The site on this bacterial polynucleotide kinase is mostly loop, with acidic and basic side chains crowded together. An antibody Fv has to meet both kinds of charge, and make up for the water it strips from them, with few hydrophobic side chains to grip. All structures and binding effects here are computational predictions, with no experimental measurement behind them.

Target: MTVAEEIVIFDIDGTLADVSERIHHVKKKPRDWNAFFAGMAQDKAIHSMVRLCNVLHASGIRIILCSGRSEEHRDETVKWLSEKGVRYHDLLLRKDQDRRSDTVVKREMLAAIDKSLILFVVEDRSRVVEMWRSEGLVCLQCAPGEF

Starting Fv: VH: EVQLVESGGGLIQPGGSLRLSCVVSGFTVSSYWMSWIRQAPGKGLEWVSVISRTGSADYADSVKGRFTISRDSSQNTLYLQMNSLRAEDTAVYYCARVDSYMDAWGQGTLVTVSS VL: DIQMTQSPSPLSASVGDRVTITCQASQDINKYLNWYQQKPGKAPKLLIHDASTLQAGVPSRFSGSGSGTDFTFTISSLQPEDIATYYCQQAIKTPFTFGGGTKVEIK

H: and L: mark the antibody's heavy and light chains, each numbered sequentially; unprefixed residues belong to the target. At the outset, the light chain gathers around Arg99 and Arg100, while CDR-H2 forms salt bridges to Glu72 and Lys95. Each round is compared with the parent sequence, the best design so far.

## Round 1: CDR-H2 and CDR-L3

With H:Arg53→Tyr, L:Thr94→Ser and L:Phe96→Arg, predicted affinity decreases. Tyrosine cannot keep the salt bridge from H:Arg53 to Glu72, and arginine puts a charge where L:Phe96 packs against Gln97; L:Thr94 only grazes the target. The variant has no reliable pose, so the causes cannot be separated.

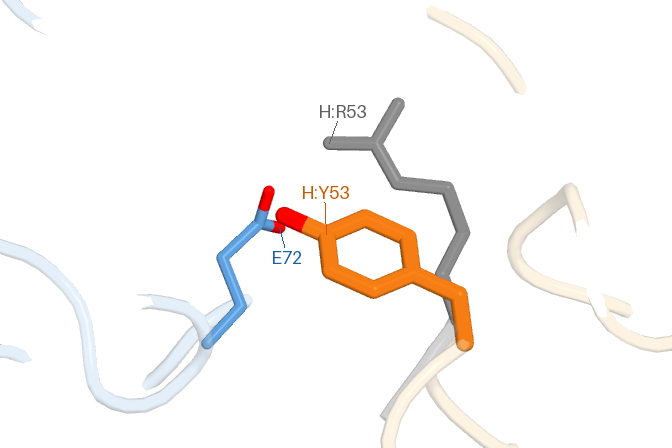
H:Arg53→Tyr near Glu72, overlaid on the parent's pose, with the old side chain gray, the new one orange and the target blue. In every panel, a dashed line is a polar contact in that particular model; the text goes by what most predictions agree on, which may be fewer bonds.

## Round 2: CDR-H2 and CDR-L3

Upon H:Ser56→Tyr, H:Asp58→Glu and L:Ile92→Ala, the complex is predicted to form less readily, and its geometry is uncertain. Alanine removes most of the side chain lying against Arg99 and Arg100. Lengthening the acid paired with Lys95, or adding a ring beside Asp96, could also contribute.

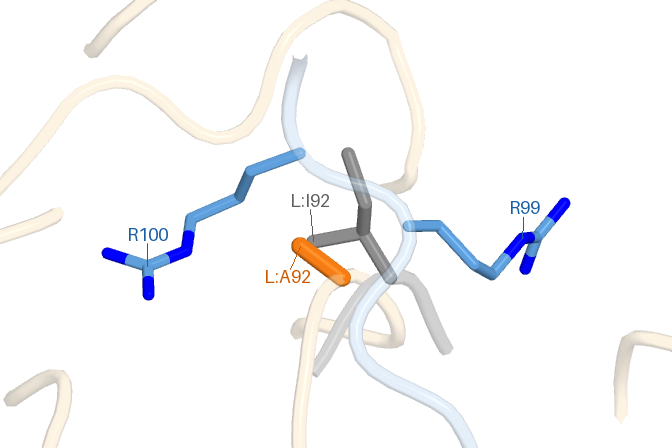
L:Ile92→Ala beside Arg99 and Arg100.

## Round 3: The light-chain loops

The variant with L:Tyr32→Leu, L:Asp50→Glu and L:Phe96→Thr probably binds worse, according to the model, which cannot place it confidently. In the parent, L:Tyr32 packs against Arg99 while L:Asp50 pairs with its charge. Disturbing that arrangement and removing the ring beside Gln97 are both plausible costs.

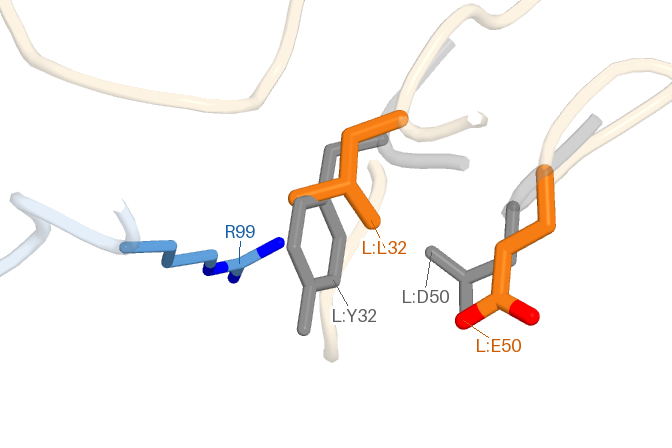
L:Tyr32→Leu and L:Asp50→Glu around Arg99.

## Round 4: Heavy position 52

H:Ser52→Arg lowers predicted affinity and leaves no dependable pose. The serine just brushes Asp96, so an arginine might seem a natural partner for that acid. Perhaps there is too little room, or Lys95 repels it.

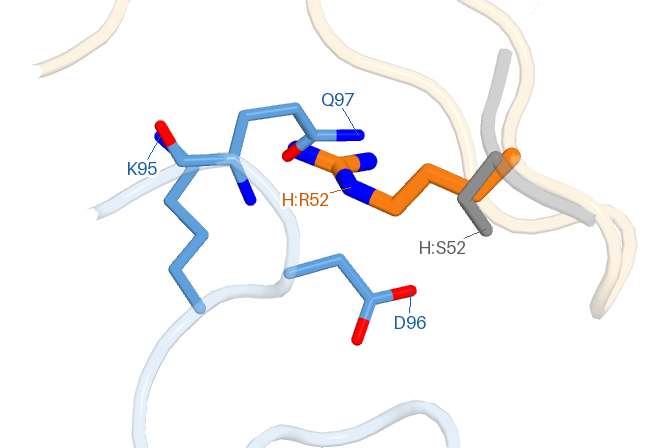
H:Ser52→Arg overlaid on the parent's pose, near Lys95, Asp96 and Gln97.

## Round 5: The heavy-chain loops

Upon H:Trp33→Ser, H:Ser56→Arg and H:Ser100→Ala, the modelled complex forms more readily, and all three are carried forward. H:Ser33 trades the tryptophan's packing on Asp96 and Gln97 for a hydrogen bond to Gln97. H:Arg56 reaches Glu71 to form a salt bridge, despite Arg74 nearby, and the H:Ala100 backbone hydrogen-bonds to Arg99. Polar partners suit this surface, though no single substitution can take the credit.

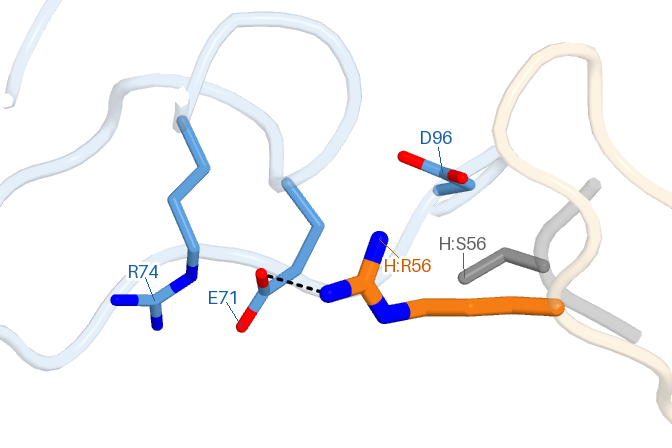
H:Ser56→Arg among Glu71, Arg74 and Asp96.

## Round 6: CDR-H2 and CDR-L3

The H:Ser52→Met, L:Ile92→Trp variant is expected to bind far worse, and has no convincing pose. Methionine cannot reproduce the hydrogen bond H:Ser52 now makes to Asp96. Tryptophan may crowd the spot where L:Ile92 forms a backbone hydrogen bond with Arg99. Either enlargement could be responsible.

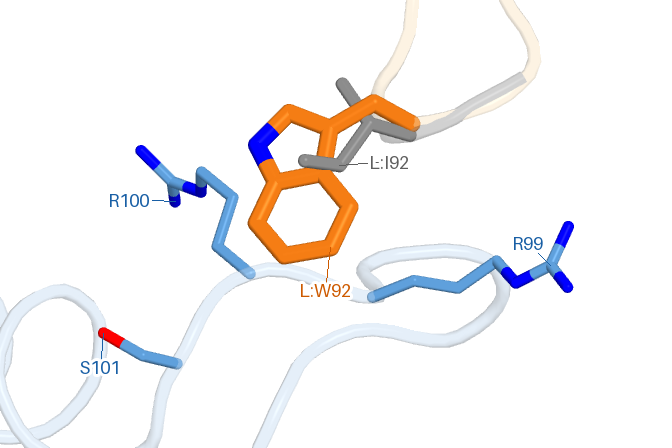
L:Ile92→Trp overlaid on the parent's pose, beside Arg99, Arg100 and Ser101.

## Round 7: CDR-H2, CDR-L1 and CDR-L3

With H:Asp58→Asn, L:Asn30→Ser and L:Lys93→Ile, predicted affinity increases, giving a new parent sequence. Isoleucine packs against Asp98 and Arg100 as lysine does, without bringing a positive charge to the arginine. H:Asp58 has already lost its salt bridge, and asparagine only skims Asp96 and Gln97; neither residue at L:30 makes a lasting contact.

The surroundings also shift. H:Arg56 gains a salt bridge to Asp96 and L:Thr94 settles against Gln97, while H:Ser52 lets go of Asp96 and H:Arg53 loses its bridge to Glu72.

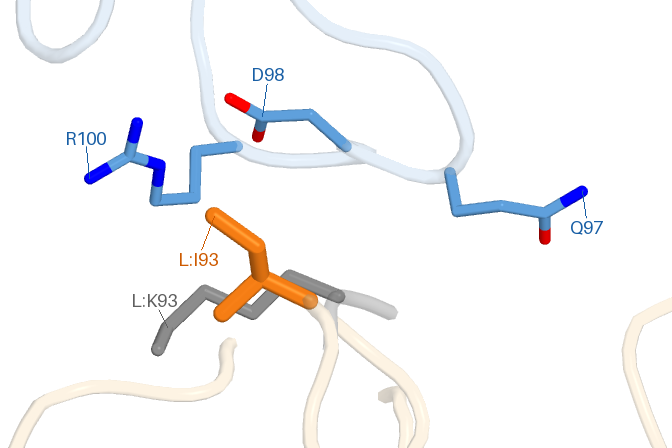
L:Lys93→Ile beside Gln97, Asp98 and Arg100.

## Round 8: Light position 93

Upon L:Ile93→Pro, the complex is predicted to form far less readily, with no trustworthy pose. Proline restricts the backbone and lacks an amide hydrogen. Beyond changing the packing on Asp98 and Arg100, it likely distorts the stretch of CDR-L3 that hydrogen-bonds to Arg99.

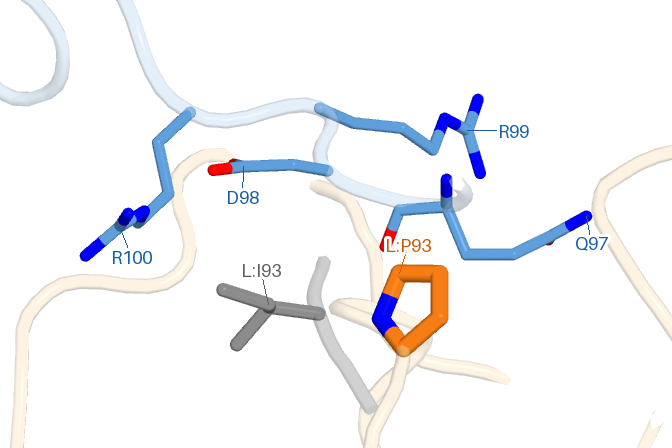
L:Ile93→Pro overlaid on the parent's pose, along Gln97, Asp98, Arg99 and Arg100.

## Round 9: Light position 93

The L:Ile93→Lys variant probably binds worse, the model indicates. Both side chains pack against Asp98 and Arg100, so the difference may lie in lysine's flexibility or its charge near Arg100. This reversion isolates one substitution from round 7 and supports keeping isoleucine.

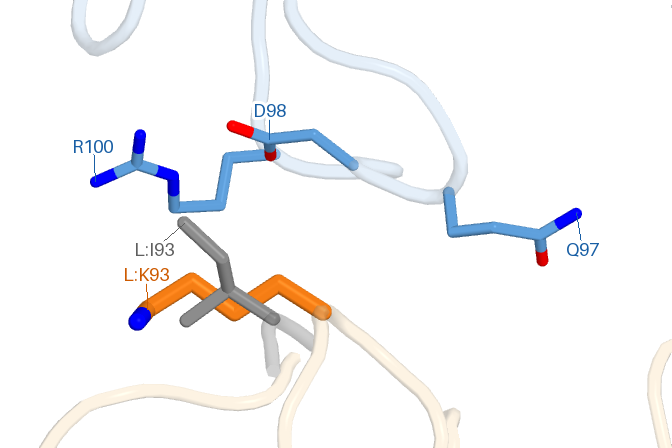
L:Ile93→Lys beside Gln97, Asp98 and Arg100.

## Round 10: CDR-L1

With L:Ile29→Val and L:Lys31→Asp, computed affinity increases, and both enter the parent sequence. The lysine has no lasting target contact, whereas L:Asp31 forms a salt bridge with the target's Arg31. Position L:29 stays off the interface, and elsewhere H:Val50 comes to rest on Gln97. The new charge pair is the likeliest explanation.

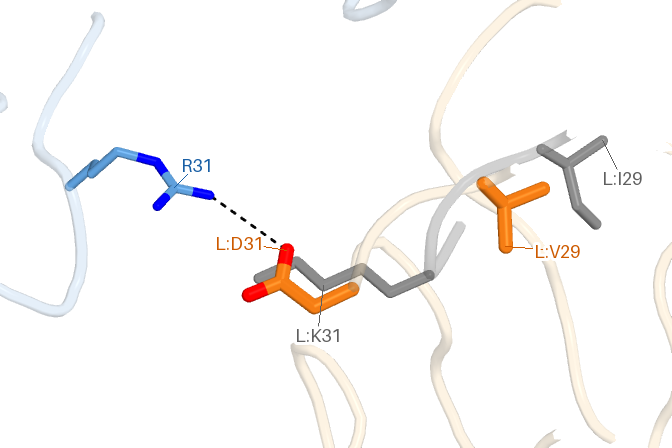
L:Lys31→Asp and L:Ile29→Val, shown with the target's Arg31.

## Round 11: Light position 31

Upon L:Asp31→Asn, the modelled complex forms less readily. Asparagine is nearly the same size but neutral, and the contact with Arg31 disappears. This argues that the negative charge itself matters.

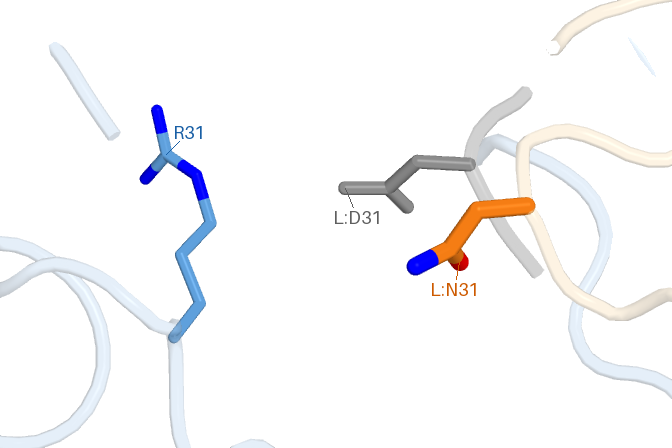
L:Asp31→Asn near the target's Arg31.

## Round 12: CDR-H2 and CDR-H3

The H:Thr54→Val, H:Asp99→Arg variant is predicted to bind about equally, so the parent stays. Valine keeps threonine's packing on Glu72 but loses its hydrogen bond, and H:Ser52 loses its own bond to that acid. H:Arg99 gives up the aspartate's faint contact with Asn34. Either these hydrogen bonds are worth little, or something offsets their loss.

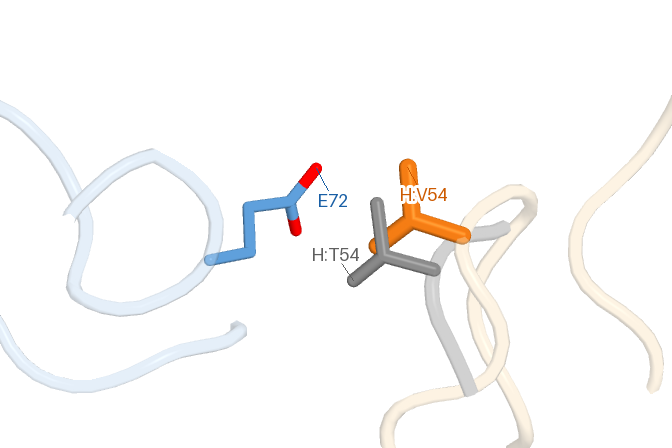
H:Thr54→Val beside Glu72.

## Round 13: Heavy position 53

With H:Arg53→Lys, predicted affinity is maintained, and the parent is kept. Both residues only graze Asn34 and Glu72. With the original salt bridge already gone, either base seems adequate.

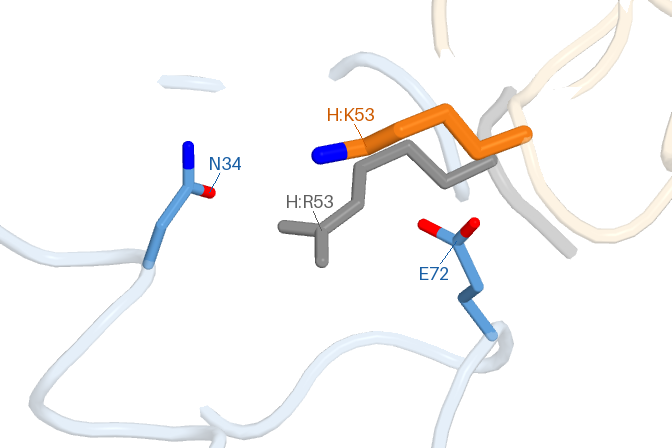
H:Arg53→Lys near Asn34 and Glu72.

## Round 14: Heavy position 99

Upon H:Asp99→Leu, the complex is expected to form as readily, and the aspartate stays. A glancing contact with Asn34 gives way to an equally light one with the target's Arg99. Indifference to so different a side chain suggests a peripheral position.

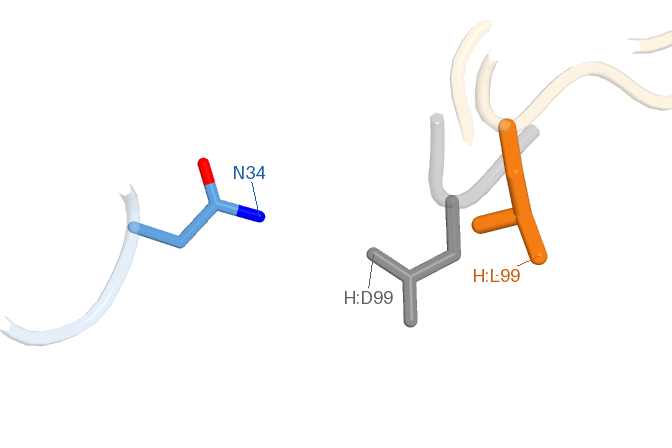
H:Asp99→Leu near Asn34.

## Round 15: The heavy-chain loops

The variant with H:Ser33→Tyr, H:Thr54→Val and H:Asp99→Gln probably binds worse in the model. Where serine now barely reaches Gln97, tyrosine packs against it and hydrogen-bonds to Glu72. However, H:Ser52 and H:54 lose their hydrogen bonds to Glu72, and H:Gln99 finds no partner. Since the valine and other replacements at H:99 are tolerated in earlier rounds, suspicion falls on the tyrosine's bulk, though it is not tested alone.

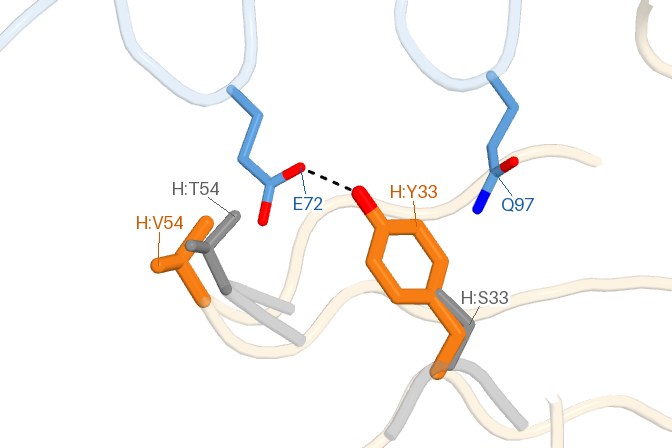
H:Ser33→Tyr and H:Thr54→Val with Glu72 and Gln97.

## Round 16: Heavy position 98

With H:Val98→Asp, predicted affinity increases, and the substitution is kept. Neither residue makes a steady target contact, although H:Arg53 gains a hydrogen bond to Asn34. An indirect effect on loop shape or overall charge is possible, but the contacts do not establish the cause.

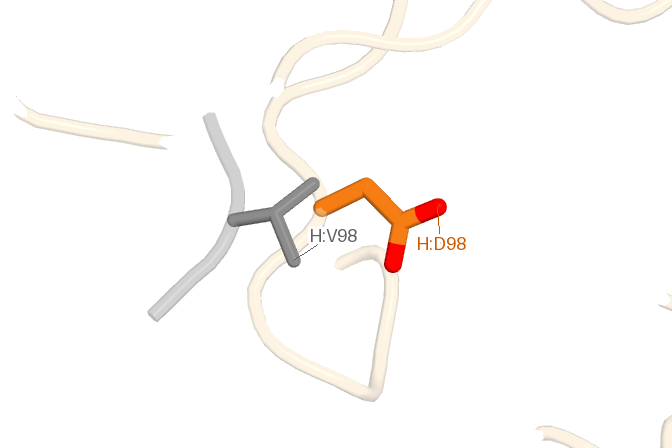
H:Val98→Asp, with no target residue close enough to draw.

## What the target wants

The round 16 design is the best overall, with a confidently modelled interface and far better predicted binding than the starting Fv.

Final Fv: VH: EVQLVESGGGLIQPGGSLRLSCVVSGFTVSSYSMSWIRQAPGKGLEWVSVISRTGRANYADSVKGRFTISRDSSQNTLYLQMNSLRAEDTAVYYCARDDAYMDAWGQGTLVTVSS VL: DIQMTQSPSPLSASVGDRVTITCQASQDVSDYLNWYQQKPGKAPKLLIHDASTLQAGVPSRFSGSGSGTDFTFTISSLQPEDIATYYCQQAIITPFTFGGGTKVEIK

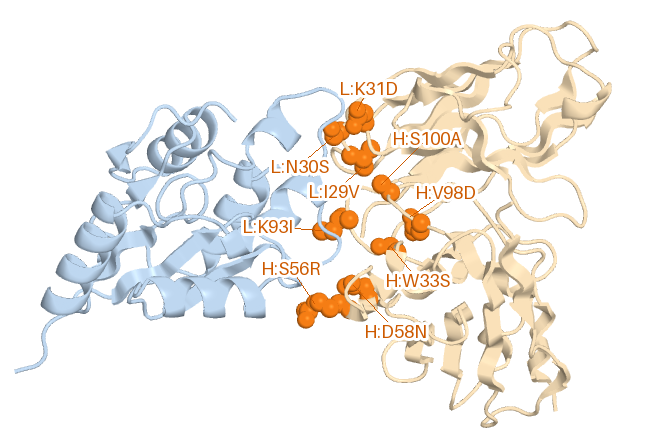
The final complex, with the target pale blue, the Fv pale orange and side chains that differ from the start as orange spheres.

The predictions favor a CDR-L3 that lies along the target's Gln97–Arg100 stretch, with backbone hydrogen bonds from L:Ala91 and L:Ile92 to Arg99 and from L:Thr94 to Gln97. Medium-sized hydrophobic side chains at L:92 and L:93 pack against this charged loop, with the clearest evidence for L:Ile93. The rings of L:Tyr32 and L:Phe96 rest on Arg99 and Gln97 respectively, and H:Val50 also touches Gln97. An acid is preferred at L:31, although its bridge to Arg31 is not among the final model's steady contacts.

On the heavy chain, the favored arrangement has H:Arg56 lying against Glu71 and Glu72 and pairing with Asp96, while the small hydroxyl side chains of H:Ser52 and H:Thr54 meet Glu72. H:Arg53 contacts Asn34, and aspartate is preferred to valine at H:98. Positions H:54 and H:99 appear forgiving.

The predictions argue against proline or lysine at L:93 and a long side chain at H:52. More tentatively, because these changes come with others, they discourage resizing L:Ile92, removing the light chain's aromatic contacts, or returning a ring to H:33.